Interviewer: How does a binder grip a site where exposed hydrophobic side chains sit among backbone polar groups and charges? That is the problem posed by the probable rubredoxin HupI from Rhizobium leguminosarum bv. viciae.

The target sequence is: MSAFENFGKRETVSDDRMECGICWHVYDPAEGDPVWQIPPGTPFSNLTEDWRCPNCDALQSKFMRLGDGR

The starting minibinder, 86 residues long, is: SNQKKLKKIAKIMLKMIKIMMKIAKIVIKIMPSEKAERLYNNLEDLKDMVEEMEKNDLSEKKVKKYMKAVEKNAEVLKELIKEALQ

Predicted starting complex, target first:
Amino acid sequence: MSAFENFGKRETVSDDRMECGICWHVYDPAEGDPVWQIPPGTPFSNLTEDWRCPNCDALQSKFMRLGDGR
Amino acid sequence: SNQKKLKKIAKIMLKMIKIMMKIAKIVIKIMPSEKAERLYNNLEDLKDMVEEMEKNDLSEKKVKKYMKAVEKNAEVLKELIKEALQ
């Protein structure tokens, strides 16, 4: 029970848009990514490990969170 | 050969990126901003990606993708120049 609850509440899974730090492409969780067949409603943290920027192939580590001043 | 053409394009792309980095530095001096600093850093990372492609994994697919990234950074630079000139 605790592991289940902790799993479901562990961290606030952000719905913030993420911007590519190479080519400025925006990943919007509300839209998903049709190139990679990621459905709408998929937070950036839930993307498969092999996902890369569909525009320039940048690694996920190059993406920056939008909307908090940084 | 196709590889020779792709290599020439990659080298031209590197020259374009380096010029944009120089211009971005001028923009930062005129009107410092977080976005202008990000532009410079984005271009530096893009330069590294193009260099790595040229050396290790040159392909038409990657050349096309990186050229789109160059185009996007040029659009951002253009907007920053407009803001700096007010």
């Amino acid at each position: 029970m605790s592991a289940f609850e902790n799993f479901g509440k562990r961290e606030t899974v952000s719905d913030d848009r993420m911007e590519c730090g190479i080519c400025w492409h925006v990943y919007d969780p509300a839209e998903g990514d049709p190139v990679w067949q990621i459905p709408p409603g998929t937070p950036f943290s839930n993307l498969t490990e092999d996902w890369r920027c569909p525009n320039c192939d940048a690694l996920q580590s190059k993406f920056m969170r939008l909307g908090d001043g940084r | 050969s196709n590889q020779k053409k792709l290599k020439k394009i990659a080298k031209i792309m590197l020259k374009m990126i380096k010029i944009m980095m120089k211009i971005a530095k001028i923009v930062i001096k005129i009107m410092p901003s977080e976005k202008a600093e990000r532009l410079y850093n984005n271009l530096e990372d893009l330069k590294d990606m193009v260099e790595e492609m040229e050396k290790n994994d040159l392909s038409e697919k990657k050349v096309k993708k990186y050229m789109k990234a160059v185009e996007k950074n040029a659009e951002v630079l253009k907007e920053l120049i407009k803001e700096a000139l007010q």

Designer: Its second and third helices cover the target's Ile22 and Trp24, with salt bridges around them. All structures and binding effects here are computed, so none is an experimental result.

Interviewer: What comes of giving the binder glutamine in place of Asn41, lysine in place of Glu60 and arginine in place of Lys68?

Designer: Predicted binding is improved, and all three are kept. On helix 3, Lys68 only grazes the target's Asn55, whereas arginine hydrogen-bonds to it, backbone included. That may explain the gain, though no mutation is isolated.

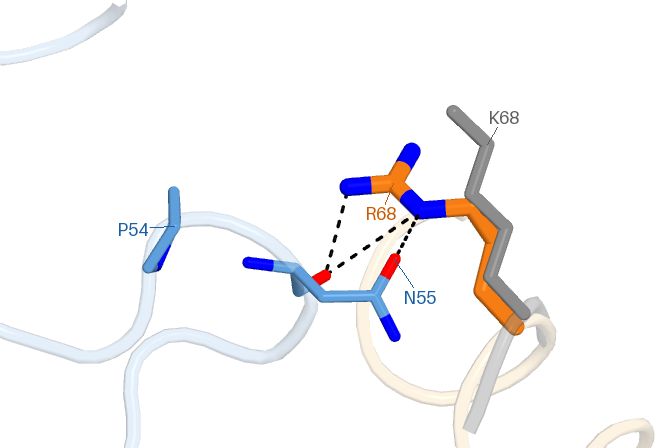
Arginine (orange) in place of Lys68 (gray), with target Pro54 and Asn55 in blue. The close-ups each come from a single predicted structure, whose polar contacts are dashed; the discussion ignores those that don't recur across predictions.

Interviewer: And methionine in place of Lys35, with tryptophan in place of Asn73?

Designer: Predicted affinity is far lower, and the pair is dropped. Lys35 rests against the target's Trp24, while Asn73 hydrogen-bonds to that residue and the Ile22 backbone. No reliable pose emerges, so blaming lost bonds is an inference.

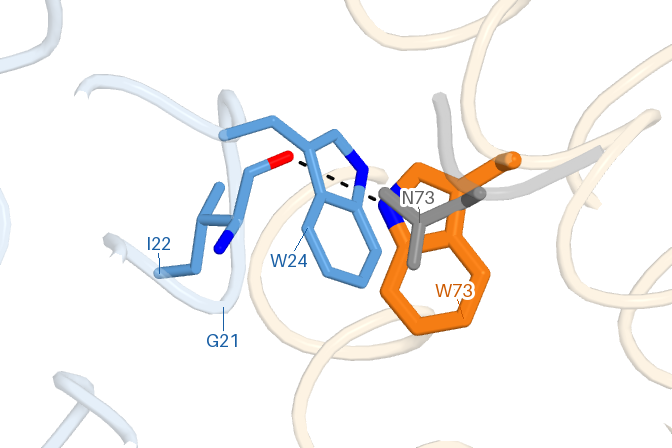
Tryptophan in place of Asn73, old binder overlaid on the new pose, with target Gly21, Ile22 and Trp24.

Interviewer: What about methionine in place of Asn42, tyrosine in place of Met49 and phenylalanine in place of Ala69?

Designer: These are predicted to destabilize the complex greatly and are discarded. The original residues cover the target from Gly21 to Trp24. Larger ones may crowd that stretch, but their placement is uncertain.

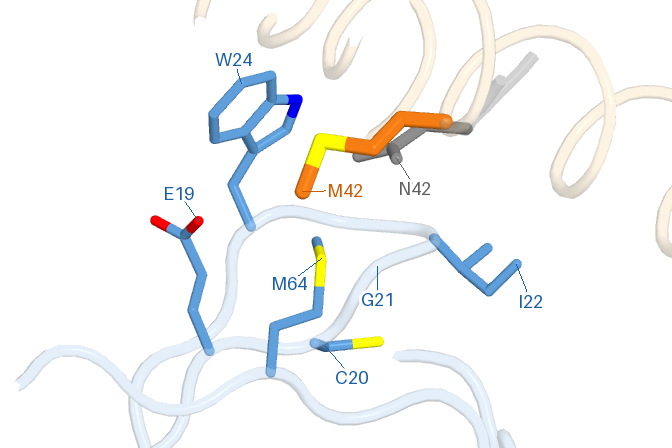
Methionine in place of Asn42, with target Gly21, Ile22 and Trp24.

Interviewer: Isoleucine in place of Tyr66, and tyrosine in place of Lys72?

Designer: Predicted binding is essentially unchanged, so neither is adopted. Position 72 trades the target's Trp24 for Asn55, while binder Arg68 loses its hydrogen bonds. A new salt bridge to target Asp57 may compensate.

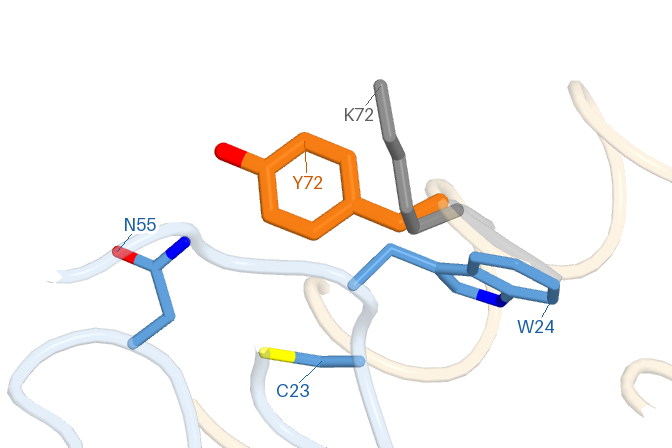
Tyrosine in place of Lys72, with target Cys23, Trp24 and Asn55.

Interviewer: How about tryptophan in place of Leu39 and methionine in place of Asn73?

Designer: Predicted binding is sharply reduced, and both are dropped. Leu39 lies against the target's Trp24, and methionine cannot reproduce Asn73's hydrogen bonds. Either could matter, as there is no trustworthy pose to inspect.

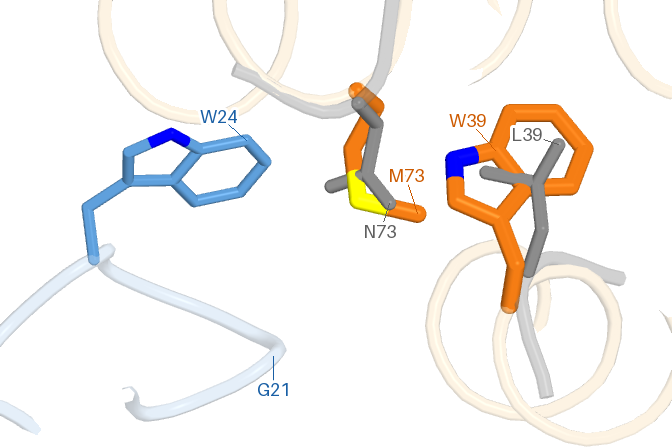
Methionine in place of Asn73 and tryptophan in place of Leu39, old binder overlaid on the new pose, with target Gly21 and Trp24.

Interviewer: Asparagine in place of Arg38, phenylalanine in place of Asn42 and tyrosine in place of Val76?

Designer: Predicted affinity is much lower, so none stays. The binder cannot be placed with confidence. Asparagine cannot replace Arg38's salt bridge to target Glu19, and the new rings may crowd target Trp24.

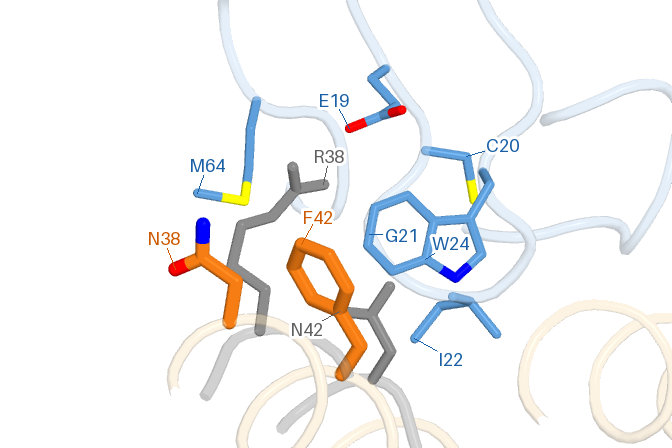
Phenylalanine in place of Asn42 and asparagine in place of Arg38, with target Glu19, Trp24 and Met64.

Interviewer: What follows from arginine in place of Lys35, threonine in place of the binder's Lys62 and lysine in place of Glu83?

Designer: The set is predicted to diminish binding and is left behind. Arginine keeps lysine's contact with target Trp24 but, along with binder Arg38, sits near target Arg70, suggesting repulsion. The other two positions make no lasting contact.

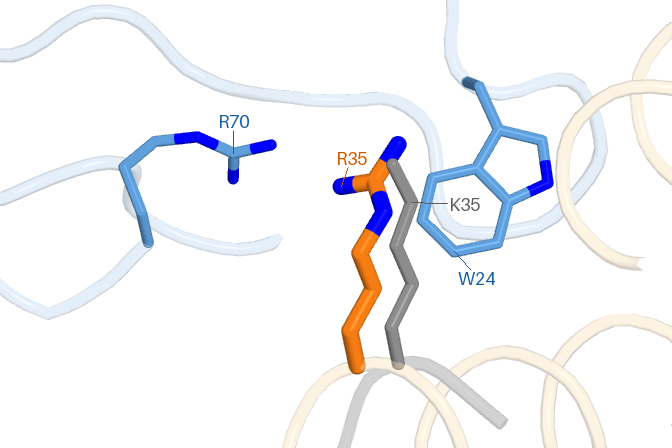
Arginine in place of Lys35, with target Trp24 and Arg70.

Interviewer: And arginine in place of Lys35 with glycine in place of Asn56?

Designer: Predicted binding is reduced, and neither is kept. Arginine now only brushes target Trp24, and binder Leu39 loses that ring. Position 56 is in a loop without steady target contact. Both rounds cast suspicion on arginine without isolating it.

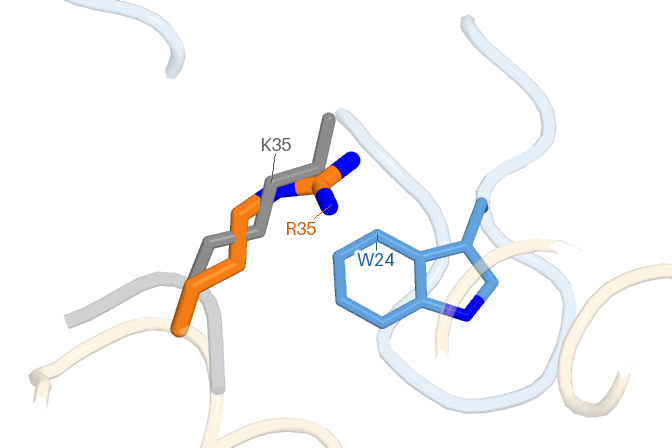
Arginine in place of Lys35, with target Trp24.

Interviewer: Isoleucine in place of Met16, and asparagine in place of Asp45?

Designer: This is predicted to stabilize the complex, and both join the best design so far. On helix 2, position 45 exchanges a salt bridge with target Lys62 for a hydrogen bond to the target's Gly21 backbone, which binder Asn42 gives up. Unlike aspartate, an amide can donate to a carbonyl, which may help. Position 16, off the interface on helix 1, could also contribute.

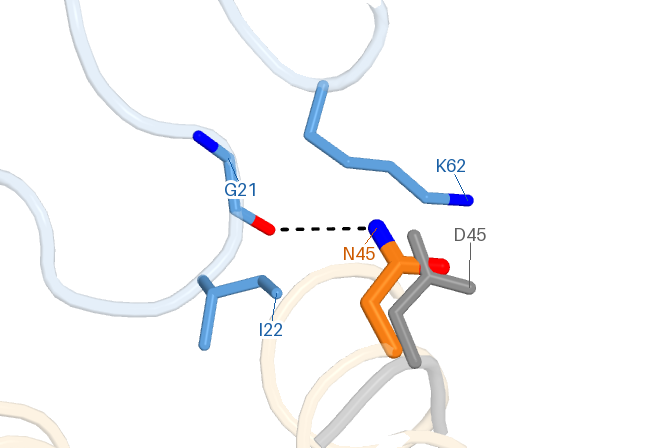
Asparagine in place of Asp45, with target Gly21, Ile22 and Lys62.

Interviewer: What about lysine in place of Arg68 and isoleucine in place of Val76?

Designer: Predicted affinity is lower, so both are dropped. Lysine loses arginine's now faint contact with target Asn55. Isoleucine still meets target Trp24, but binder Lys35 and Arg38 lose it, perhaps displaced by the extra bulk.

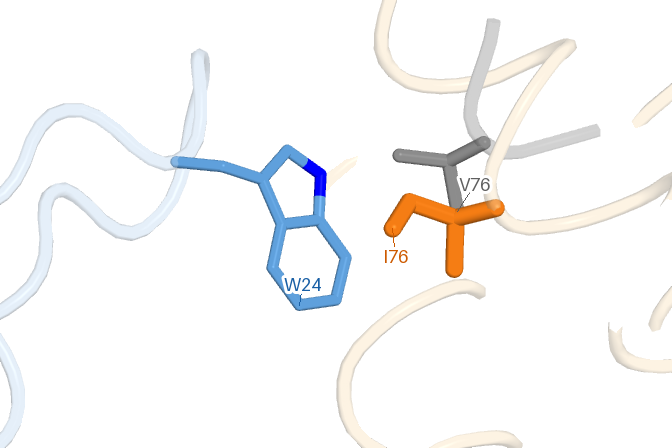
Isoleucine in place of Val76, with target Trp24.

Interviewer: Tyrosine in place of both Asn42 and Val76?

Designer: That is predicted to diminish binding and is not retained. Tyr42 gains a hydrogen bond to target Glu19, and Tyr76 still touches target Trp24. However, binder Lys35 loses that ring and binder Lys65 its salt bridge to target Asp57, possibly outweighing the gains.

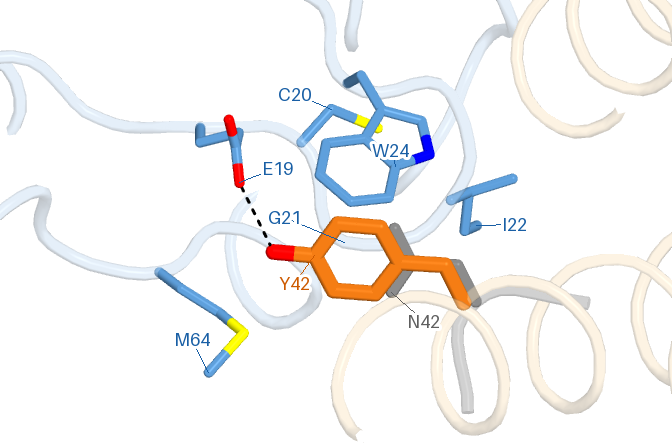
Tyrosine in place of Asn42, with target Glu19, Trp24 and Met64.

Interviewer: Methionine in place of Asn42, with histidine in place of the binder's Lys62?

Designer: Predicted binding is reduced, and neither stays. Methionine reaches target Glu19, but both it and binder Asn45 lack the earlier contact with target Ile22. Histidine turns a salt bridge with target Asp57 into a hydrogen bond. Either change may be costly.

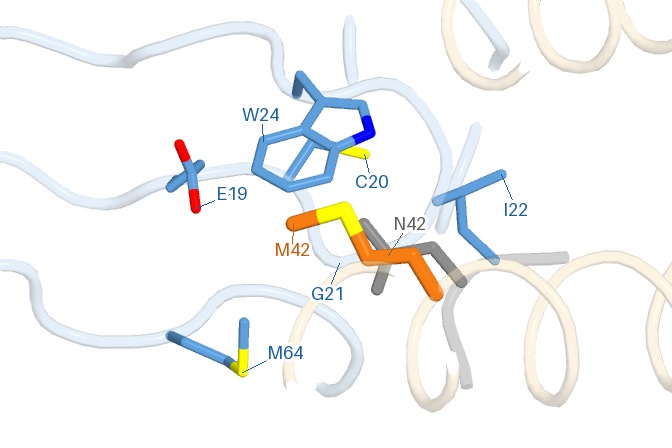
Methionine in place of Asn42, with target Glu19, Ile22 and Trp24.

Interviewer: Aspartate in place of Asn45, lysine in place of Arg68 and isoleucine in place of Val76?

Designer: They are predicted to destabilize the complex and are set aside. The salt bridge to target Lys62 returns, while binder Asn42 takes back the bond to target Gly21 and loses target Ile22. The other two mutations already fare poorly together, so aspartate's share is unclear.

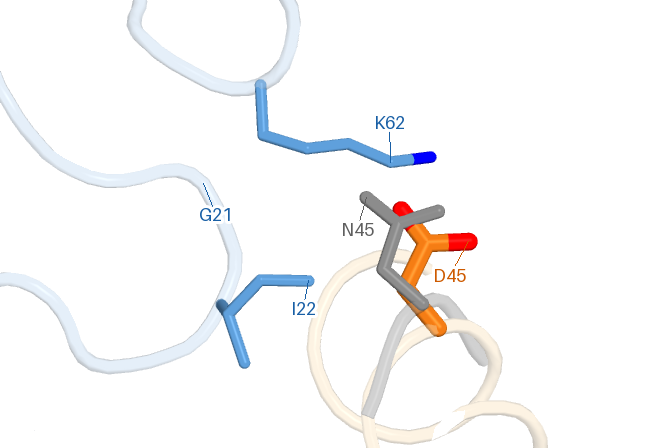
Aspartate in place of Asn45, with target Gly21, Ile22 and Lys62.

Interviewer: Arginine in place of Lys5, and methionine in place of Tyr66?

Designer: These are predicted to boost binding, and both are kept. Tyr66 only skims target Cys56, and neither new residue holds a steady target contact, so the contacts do not explain the gain.

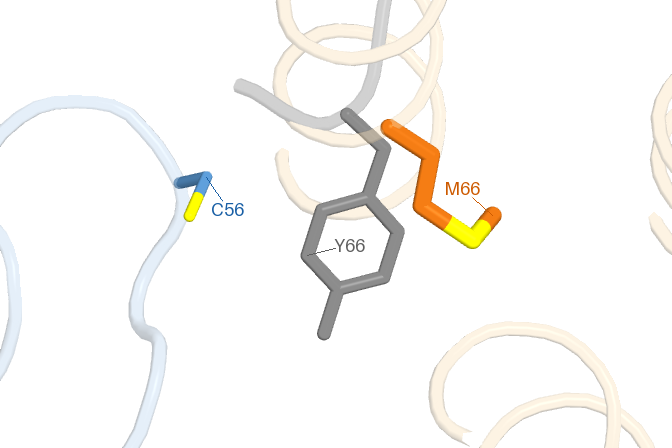
Methionine in place of Tyr66, with target Cys56.

Interviewer: Which design is best overall?

Designer: That one, carrying Arg5, Ile16, Gln41, Asn45, Lys60, Met66 and Arg68. Its predicted affinity is far higher than the starting design's, with moderate confidence in the interface.

Its sequence is: SNQKRLKKIAKIMLKIIKIMMKIAKIVIKIMPSEKAERLYQNLENLKDMVEEMEKNDLSKKKVKKMMRAVEKNAEVLKELIKEALQ

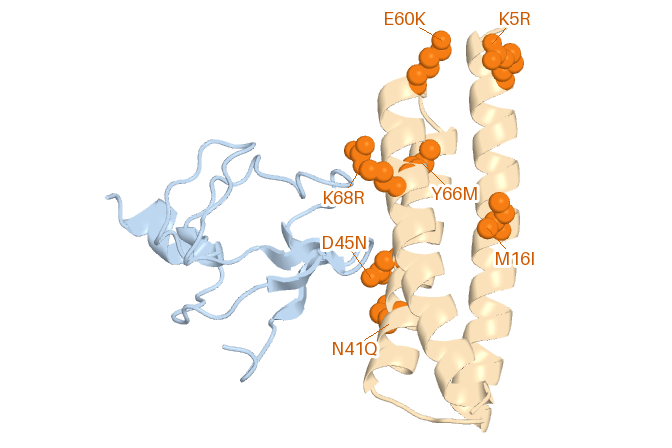
The final complex, target pale blue and binder pale orange, with side chains that differ from the start as orange spheres.

Interviewer: So what does this target want from a binder?

Designer: The predictions favor surrounding target Trp24 with the binder's aliphatic Leu39 and Val76 and long-chained Lys35 and Arg38, and covering target Ile22 with hydrophobic Leu46 and Met49. They favor compact amides at binder positions 42, 45 and 73, the latter two bonding to the target's backbone. At the edges, the binder's basic Arg38, Lys65 and Arg68 meet target Glu19, Asp57 and Asn55, respectively. They disfavor larger residues at 42, 73 and 76, and arginine at 35, although each of those warnings rests on combined mutations.